Researcher: The surface this nanobody covers on its target, ACR, is mostly loops, with some helix and strand alongside.

The target sequence is MRTWRDGDGTLTVDTKSEAEPGARAREVPLRIAASYRARTKGLLGRDGIEGAMMLTPCGSVHTFRMRFPIDVAYLDRKFRVLAVTTMKPGRLGLPRLRARHVVEAEAGAMERWGVRPGVRLELKAASATAP

The starting binder is QVQLQESGGGLVQAGGSLRLSCTTSGLIFSIDLISWFRQAPGEEREFVGAISWSGTPLDYADSVKGRFTISRDNAKNTFYLQMNSLKTEDTAVYYCAAVIGFSGGRHNPKLYWGQGTQVTVSS

Backbone model:
Amino acid sequence: MRTWRDGDGTLTVDTKSEAEPGARAREVPLRIAASYRARTKGLLGRDGIEGAMMLTPCGSVHTFRMRFPIDVAYLDRKFRVLAVTTMKPGRLGLPRLRARHVVEAEAGAMERWGVRPGVRLELKAASATAP
Amino acid sequence: QVQLQESGGGLVQAGGSLRLSCTTSGLIFSIDLISWFRQAPGEEREFVGAISWSGTPLDYADSVKGRFTISRDNAKNTFYLQMNSLKTEDTAVYYCAAVIGFSGGRHNPKLYWGQGTQVTVSS
Repeated sequence: MRTWRDGDGTLTVDTKSEAEPGARAREVPLRIAASYRARTKGLLGRDGIEGAMMLTPCGSVHTFRMRFPIDVAYLDRKFRVLAVTTMKPGRLGLPRLRARHVVEAEAGAMERWGVRPGVRLELKAASATAP
Repeated sequence: QVQLQESGGGLVQAGGSLRLSCTTSGLIFSIDLISWFRQAPGEEREFVGAISWSGTPLDYADSVKGRFTISRDNAKNTFYLQMNSLKTEDTAVYYCAAVIGFSGGRHNPKLYWGQGTQVTVSS
């Protein structure tokens, strides 16, 4: 299993339904929360997020004490989307047995990015590719 | 091992009321909160509301806020979902869940489920 570390990265979404070929690859700034402390905190204390945050390992989340609604994508170990939900603050999410990673973004973002069940995401840590 | 038993489901007319019960047993001292979920045909289970083990309500889904109340019977390890002003869209199987490992952090709470009880709201 790949070992992740806290840090920045890039999320890439294959949007094959885009009208233009050059618009097919969408890159989204990614924050990686891999340590227990980072995963426990998540997006707490924030009023919003630009881009996405991945919590890994993670199979379930809740939004108690969050300040804003989020979209939550549940990913299997190969980064295939199992489910996408929108969660208002103060909610308990339905756990996904096969989930290994969770990606969080502002509410509505997953739809705009074409993130839906069956889509495969590419997630890369910045430190692995820095020149 | 935590075990949960729901009861009190049935058929009720729109505008009516119904009270569901969730009795907990087994290894209950590790439970952080009790939550109710519901599942309509063809849909995933959705959050309805939650209450701390000590009996303090936490939050409710917007679709039920003001109509549903979760409470605890301190003399018994039993939690209630009081459903008032019922609507046909409240028709679902209702589940209670014991939540462990909540601790206020964002990730990986563990849910143990009851068997569910059917609520049918007729027009």

Numbering runs sequentially along each chain, without an antibody scheme. How do the two meet?

Modeller: Every structure and binding effect here is computed, not measured. The binder's CDR3 loop lies along target T40, S60 and H62. Its framework and CDR2 cover target F64, L92 and L94 and form salt bridges with target K88, R91 and R96.

Researcher: The first candidate is H107->T + N108->D, in CDR3. H107 touches target Y36, R39 and T40, hydrogen-bonding to R39, while N108 hydrogen-bonds to the backbone of target G59 and S60. Does the binder attach better afterwards?

Modeller: Yes, it is predicted to, and this becomes the parent, the design that further mutations build on. Both new residues touch target C58. T107 stays against R39 without the hydrogen bond, and D108 keeps the backbone bonds. An acid may suit the neighbourhood of target R39, but neither mutation is isolated.

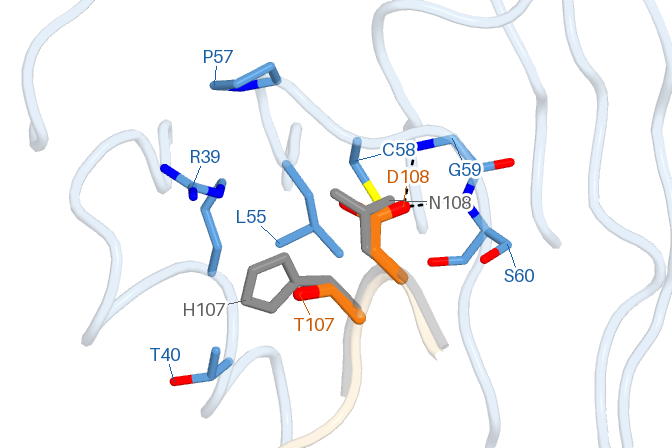
H107->T + N108->D near target R39, C58 and S60, with old side chains gray, new ones orange and target residues blue. The close-ups each come from a single predicted structure, whose polar contacts are dashed; only those that persist from model to model count as bonds in the text.

Researcher: A50 in CDR2 only grazes target F64. Does A50->V favour binding or disfavour it?

Modeller: It strongly disfavours it in the prediction. Valine does rest against F64, so added contact is no guarantee of improvement. Its branched side chain may crowd the neighbouring binder residues.

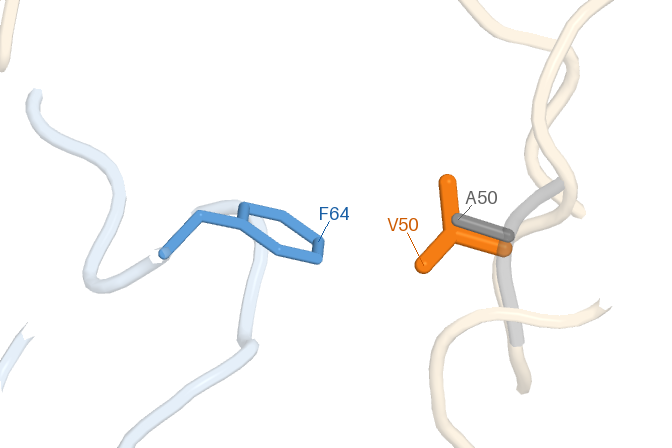
A50->V beside target F64.

Researcher: Binder G104 in CDR3 brushes target Y36 and T40. Is it true that G104->N would leave binding unaffected?

Modeller: No, predicted binding rises, and this is the new parent. Asparagine touches the same residues just as lightly, so contacts don't explain the gain. Replacing glycine might make the loop less floppy.

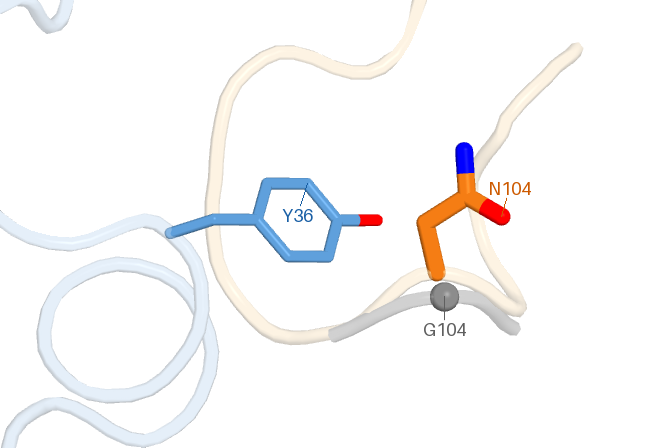
G104->N near target Y36.

Researcher: Rate N104->Y + T107->D. Binder N104 has only those light contacts, and T107 lies against target R39 and C58.

Modeller: Very harmful, most likely. The tyrosine reaches target F64 and R65, while D107 meets target L55 and sits near the like charge of target E104. Binder R106 loses its contacts with target L44 and M66 and its backbone pairing with H62. Bulk, repulsion or both may distort the loop.

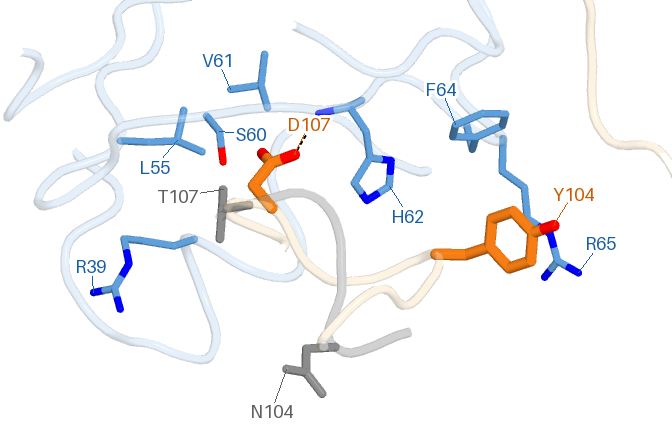
N104->Y + T107->D with target L55, H62, F64 and R65.

Researcher: In CDR3, F102 rests on target H62 and F64, and L111 on target L92 and P95. Does the binder attach better after F102->Y + L111->D?

Modeller: No, it is predicted to attach far less well, with no reliable placement on the target. Burying a hydroxyl or a charge in these largely nonpolar contacts could be costly, though I cannot apportion the blame.

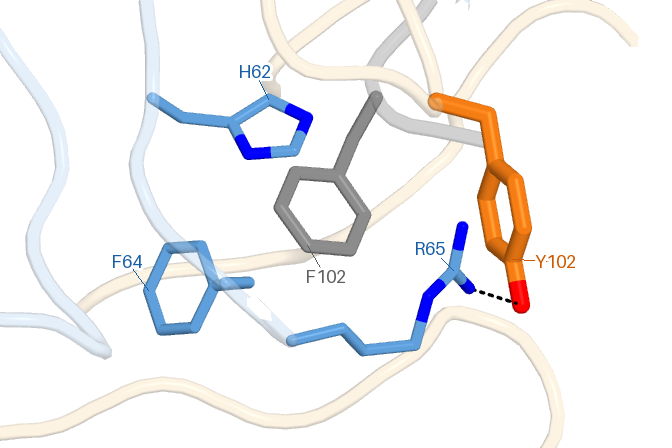
F102->Y beside target H62, F64 and R65.

Researcher: L33 in CDR1 skims target L92, and T107 still meets target R39 and C58. Does L33->P + T107->Q favour binding or disfavour it?

Modeller: It heavily disfavours predicted binding, and the binder's position becomes uncertain. Proline removes a backbone hydrogen-bond donor and could disturb the fold, while glutamine may be too long for its site.

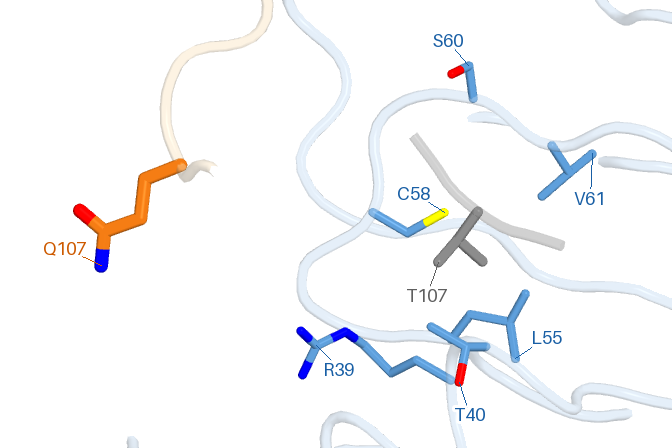
T107->Q laid onto the parent's pose, near target R39, T40 and C58.

Researcher: In CDR3, I100 has no lasting target contact, and P109 lightly touches target S60 and L92. Would I100->R + P109->I leave binding unaffected?

Modeller: No, computed binding rises, so both mutations enter the parent. I109 makes a backbone hydrogen bond to target S60 and leans on H62, while R100 still has no steady partner. Binder L33 and F102 gain contact with target L92, although D108 loses its C58 contact and its hydrogen bonds to the G59 and S60 backbone. Removing proline frees a backbone NH, which could help the loop settle, but R100 may contribute indirectly.

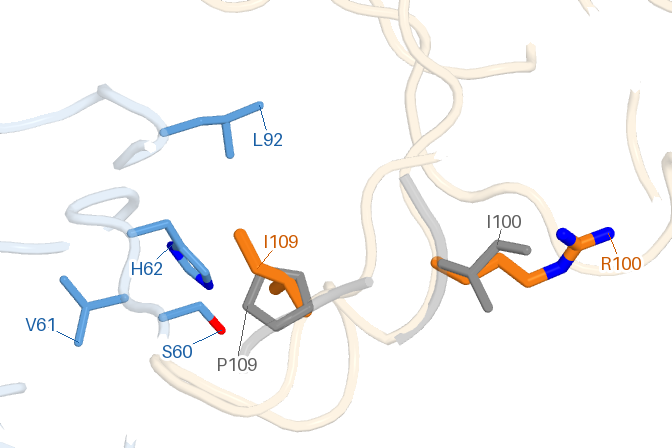
I100->R + P109->I, with target S60, V61, H62 and L92.

Researcher: In this parent, T107 touches target C58. Rate T107->R.

Modeller: Very harmful, by the prediction. R107 reaches target T40, L44 and H62 and forms a salt bridge with target E104, the site binder R106 occupies in the parent. R106 now touches target Y36, and binder Y60 loses its backbone bond to target R91. The adjacent arginines may compete for one site and shift the loop.

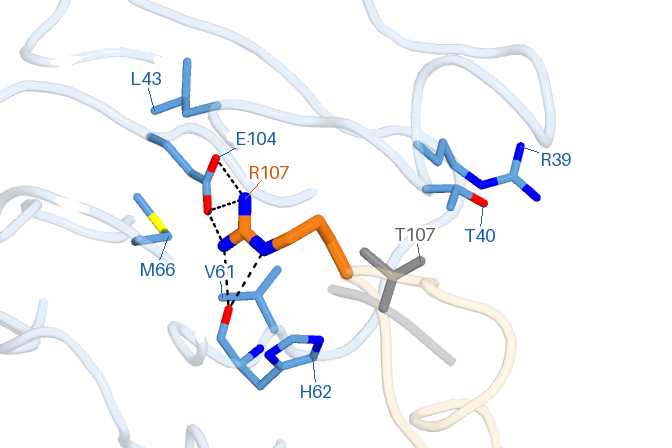
T107->R among target T40, H62, M66 and E104.

Researcher: R106 itself pairs backbone to backbone with target T40 and H62, lies against T40, L44 and M66, and forms that salt bridge. Does the binder attach better after R106->Y?

Modeller: No, far less well in the model. Tyrosine touches target G42, L55, H62, M66 and E104 and keeps the H62 backbone pairing, but loses the T40 pairing and the salt bridge. A rigid, neutral ring seems a poor substitute for a flexible chain with a positive tip.

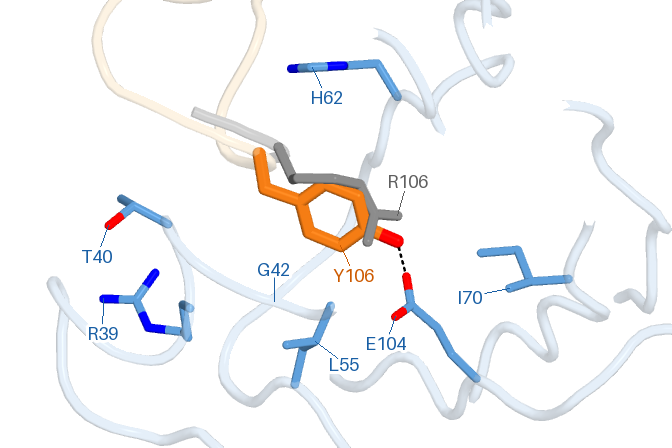
R106->Y with target G42, L55, H62 and E104.

Researcher: Starting from those same arginine contacts, does R106->N favour binding or disfavour it?

Modeller: It disfavours predicted binding, though less than tyrosine does. Asparagine keeps the backbone pairing with target T40 and H62 and still touches L44, but misses M66 and the salt bridge. Backbone bonds alone appear insufficient.

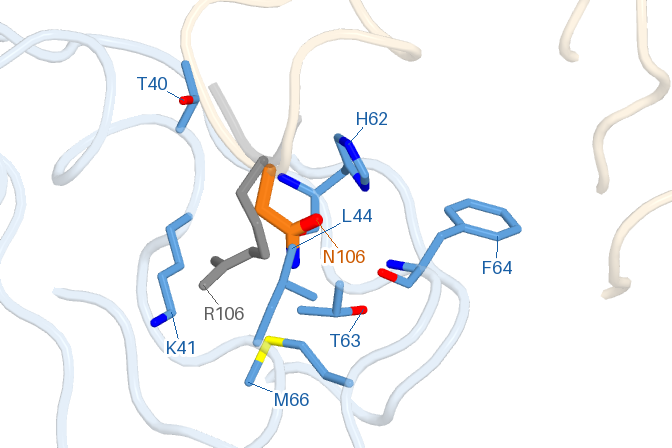
R106->N near target T40, L44 and H62.

Researcher: The arginine's stem lies against nonpolar target L44 and M66. Is it true that R106->L would leave binding unaffected?

Modeller: No, binding is expected to drop. Leucine preserves those contacts and the backbone pairing, and also touches target T63. Like tyrosine and asparagine, it cannot form a salt bridge with target E104, which suggests that the charge matters.

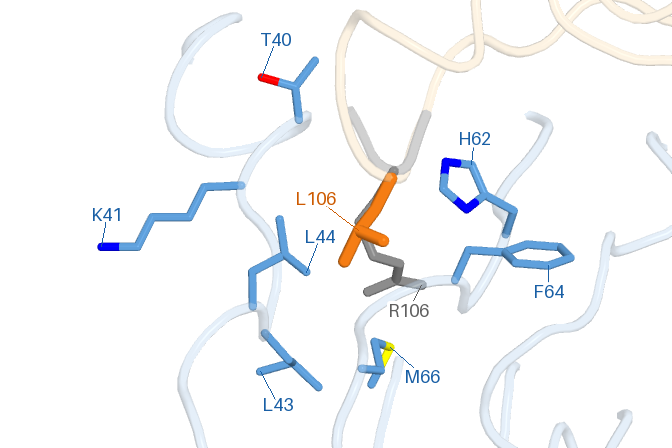
R106->L among target T40, L44, H62 and M66.

Researcher: Rate D59->E + L111->R. D59 in CDR2 touches target F64 and forms a salt bridge with target R91, while L111 rests on target P95.

Modeller: Severely harmful, most likely, and no dependable bound arrangement emerges. Glutamate keeps the charge but may overshoot the salt bridge, and arginine brings charge to a nonpolar contact. Both candidates with a charge at binder position 111 fare badly, but each carries another mutation.

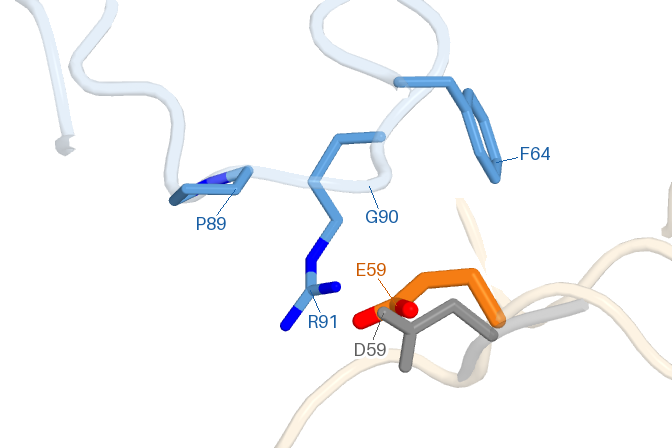
D59->E laid onto the parent's pose, near target F64, G90 and R91.

Researcher: Binder S35, at the end of CDR1, just reaches target L92, and G105 in CDR3 makes a backbone hydrogen bond to target H62. Does the binder attach better after S35->I + G105->I?

Modeller: No, predicted attachment is much poorer, and the model cannot place the binder with confidence. Either small residue may sit where a branched side chain has no room.

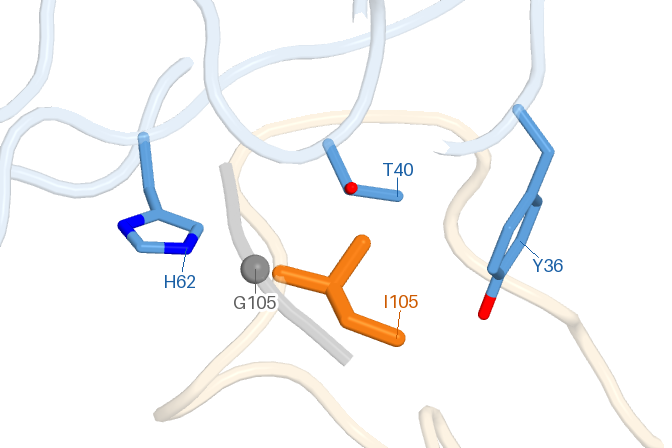
G105->I near target Y36, T40 and H62.

Researcher: Does G105->S alone, at that same backbone contact with target H62, favour binding or disfavour it?

Modeller: It disfavours it in the prediction. Serine keeps the bond and adds contact with target T40, while binder L33 loses touch with target L92. Since even a small side chain costs something, the loop may need glycine's compactness or backbone freedom.

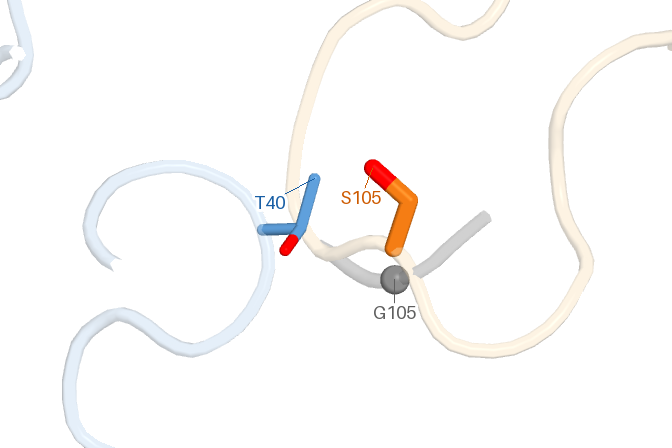
G105->S beside target T40.

Researcher: Binder N104 brushes target Y36 and T40, while I109 bonds through its backbone to target S60 and touches H62. Would N104->E + I109->Y leave binding unaffected?

Modeller: No, modelled binding drops. The glutamate remains peripheral. Tyrosine spreads across target S60, V61, H62 and L92 and hydrogen-bonds to the backbone of V61 and G93. However, the backbone bond to S60 goes, and binder L33, E44 and R106 lose contact with target L92, L94 and T40 respectively. The ring may wedge the surfaces apart, though the glutamate could share responsibility.

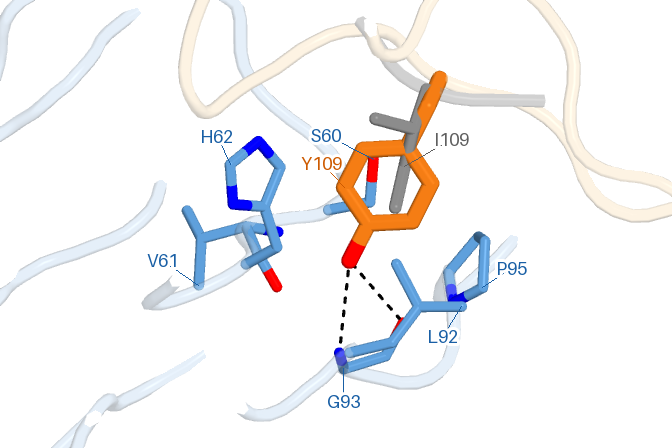
I109->Y with target S60, V61, H62, L92 and G93.

Researcher: Rate T107->L + D108->S. T107 touches target C58, and D108 now only skirts target Y36, R39, T40 and S60.

Modeller: Very harmful, the prediction suggests. Leucine meets target R39 instead of C58, serine just grazes S60, and binder R106 loses its backbone pairing with target H62. Extra bulk or the lost negative charge may unsettle the loop.

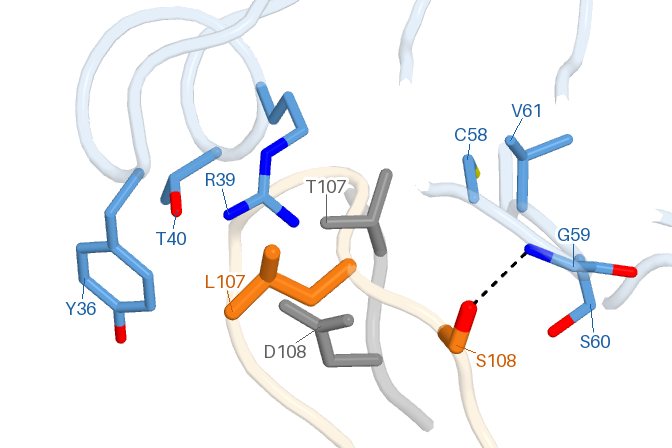
T107->L + D108->S near target R39, C58 and S60.

Researcher: Which design comes out best overall?

Modeller: The one carrying I100->R + G104->N + H107->T + N108->D + P109->I, all in CDR3. It is predicted to bind far better than the start, with a confidently modelled interface.

Its sequence is QVQLQESGGGLVQAGGSLRLSCTTSGLIFSIDLISWFRQAPGEEREFVGAISWSGTPLDYADSVKGRFTISRDNAKNTFYLQMNSLKTEDTAVYYCAAVRGFSNGRTDIKLYWGQGTQVTVSS

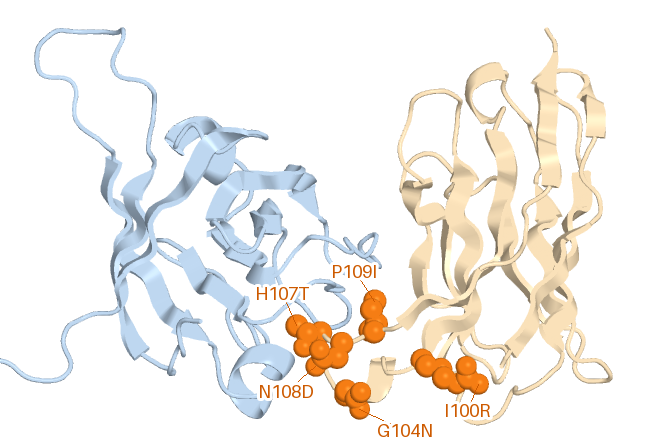
The whole final complex, with the target pale blue, the binder pale orange and side chains that differ from the start as orange spheres.

Researcher: What does this target want from a binder?

Modeller: The predictions favour a CDR3 whose backbone hydrogen-bonds to target T40, S60 and H62. Arginine at binder position 106 has the clearest support, with its stem against target L44 and M66 and its charge at target E104. Around it, they favour glycine at 105, asparagine over glycine at 104, and a compact threonine at 107. Aspartate at 108 and isoleucine at 109 belong to the best design, though neither is tested alone.

The rest of the modelled interface uses binder L33, F37, F47, L58, F102, L111 and W113 to cover target F64, L92, L94 and P95, while binder E44, D59 and D62 pair with target R96, R91 and K88. That argues for keeping nonpolar and acidic side chains in those respective places.

The predictions disfavour enlarging binder A50 or G105, removing the charge at 106, placing a second arginine at 107 and, less certainly, putting a charge at 111. Extra contacts are a poor guide when they come at the expense of the loop's existing fit.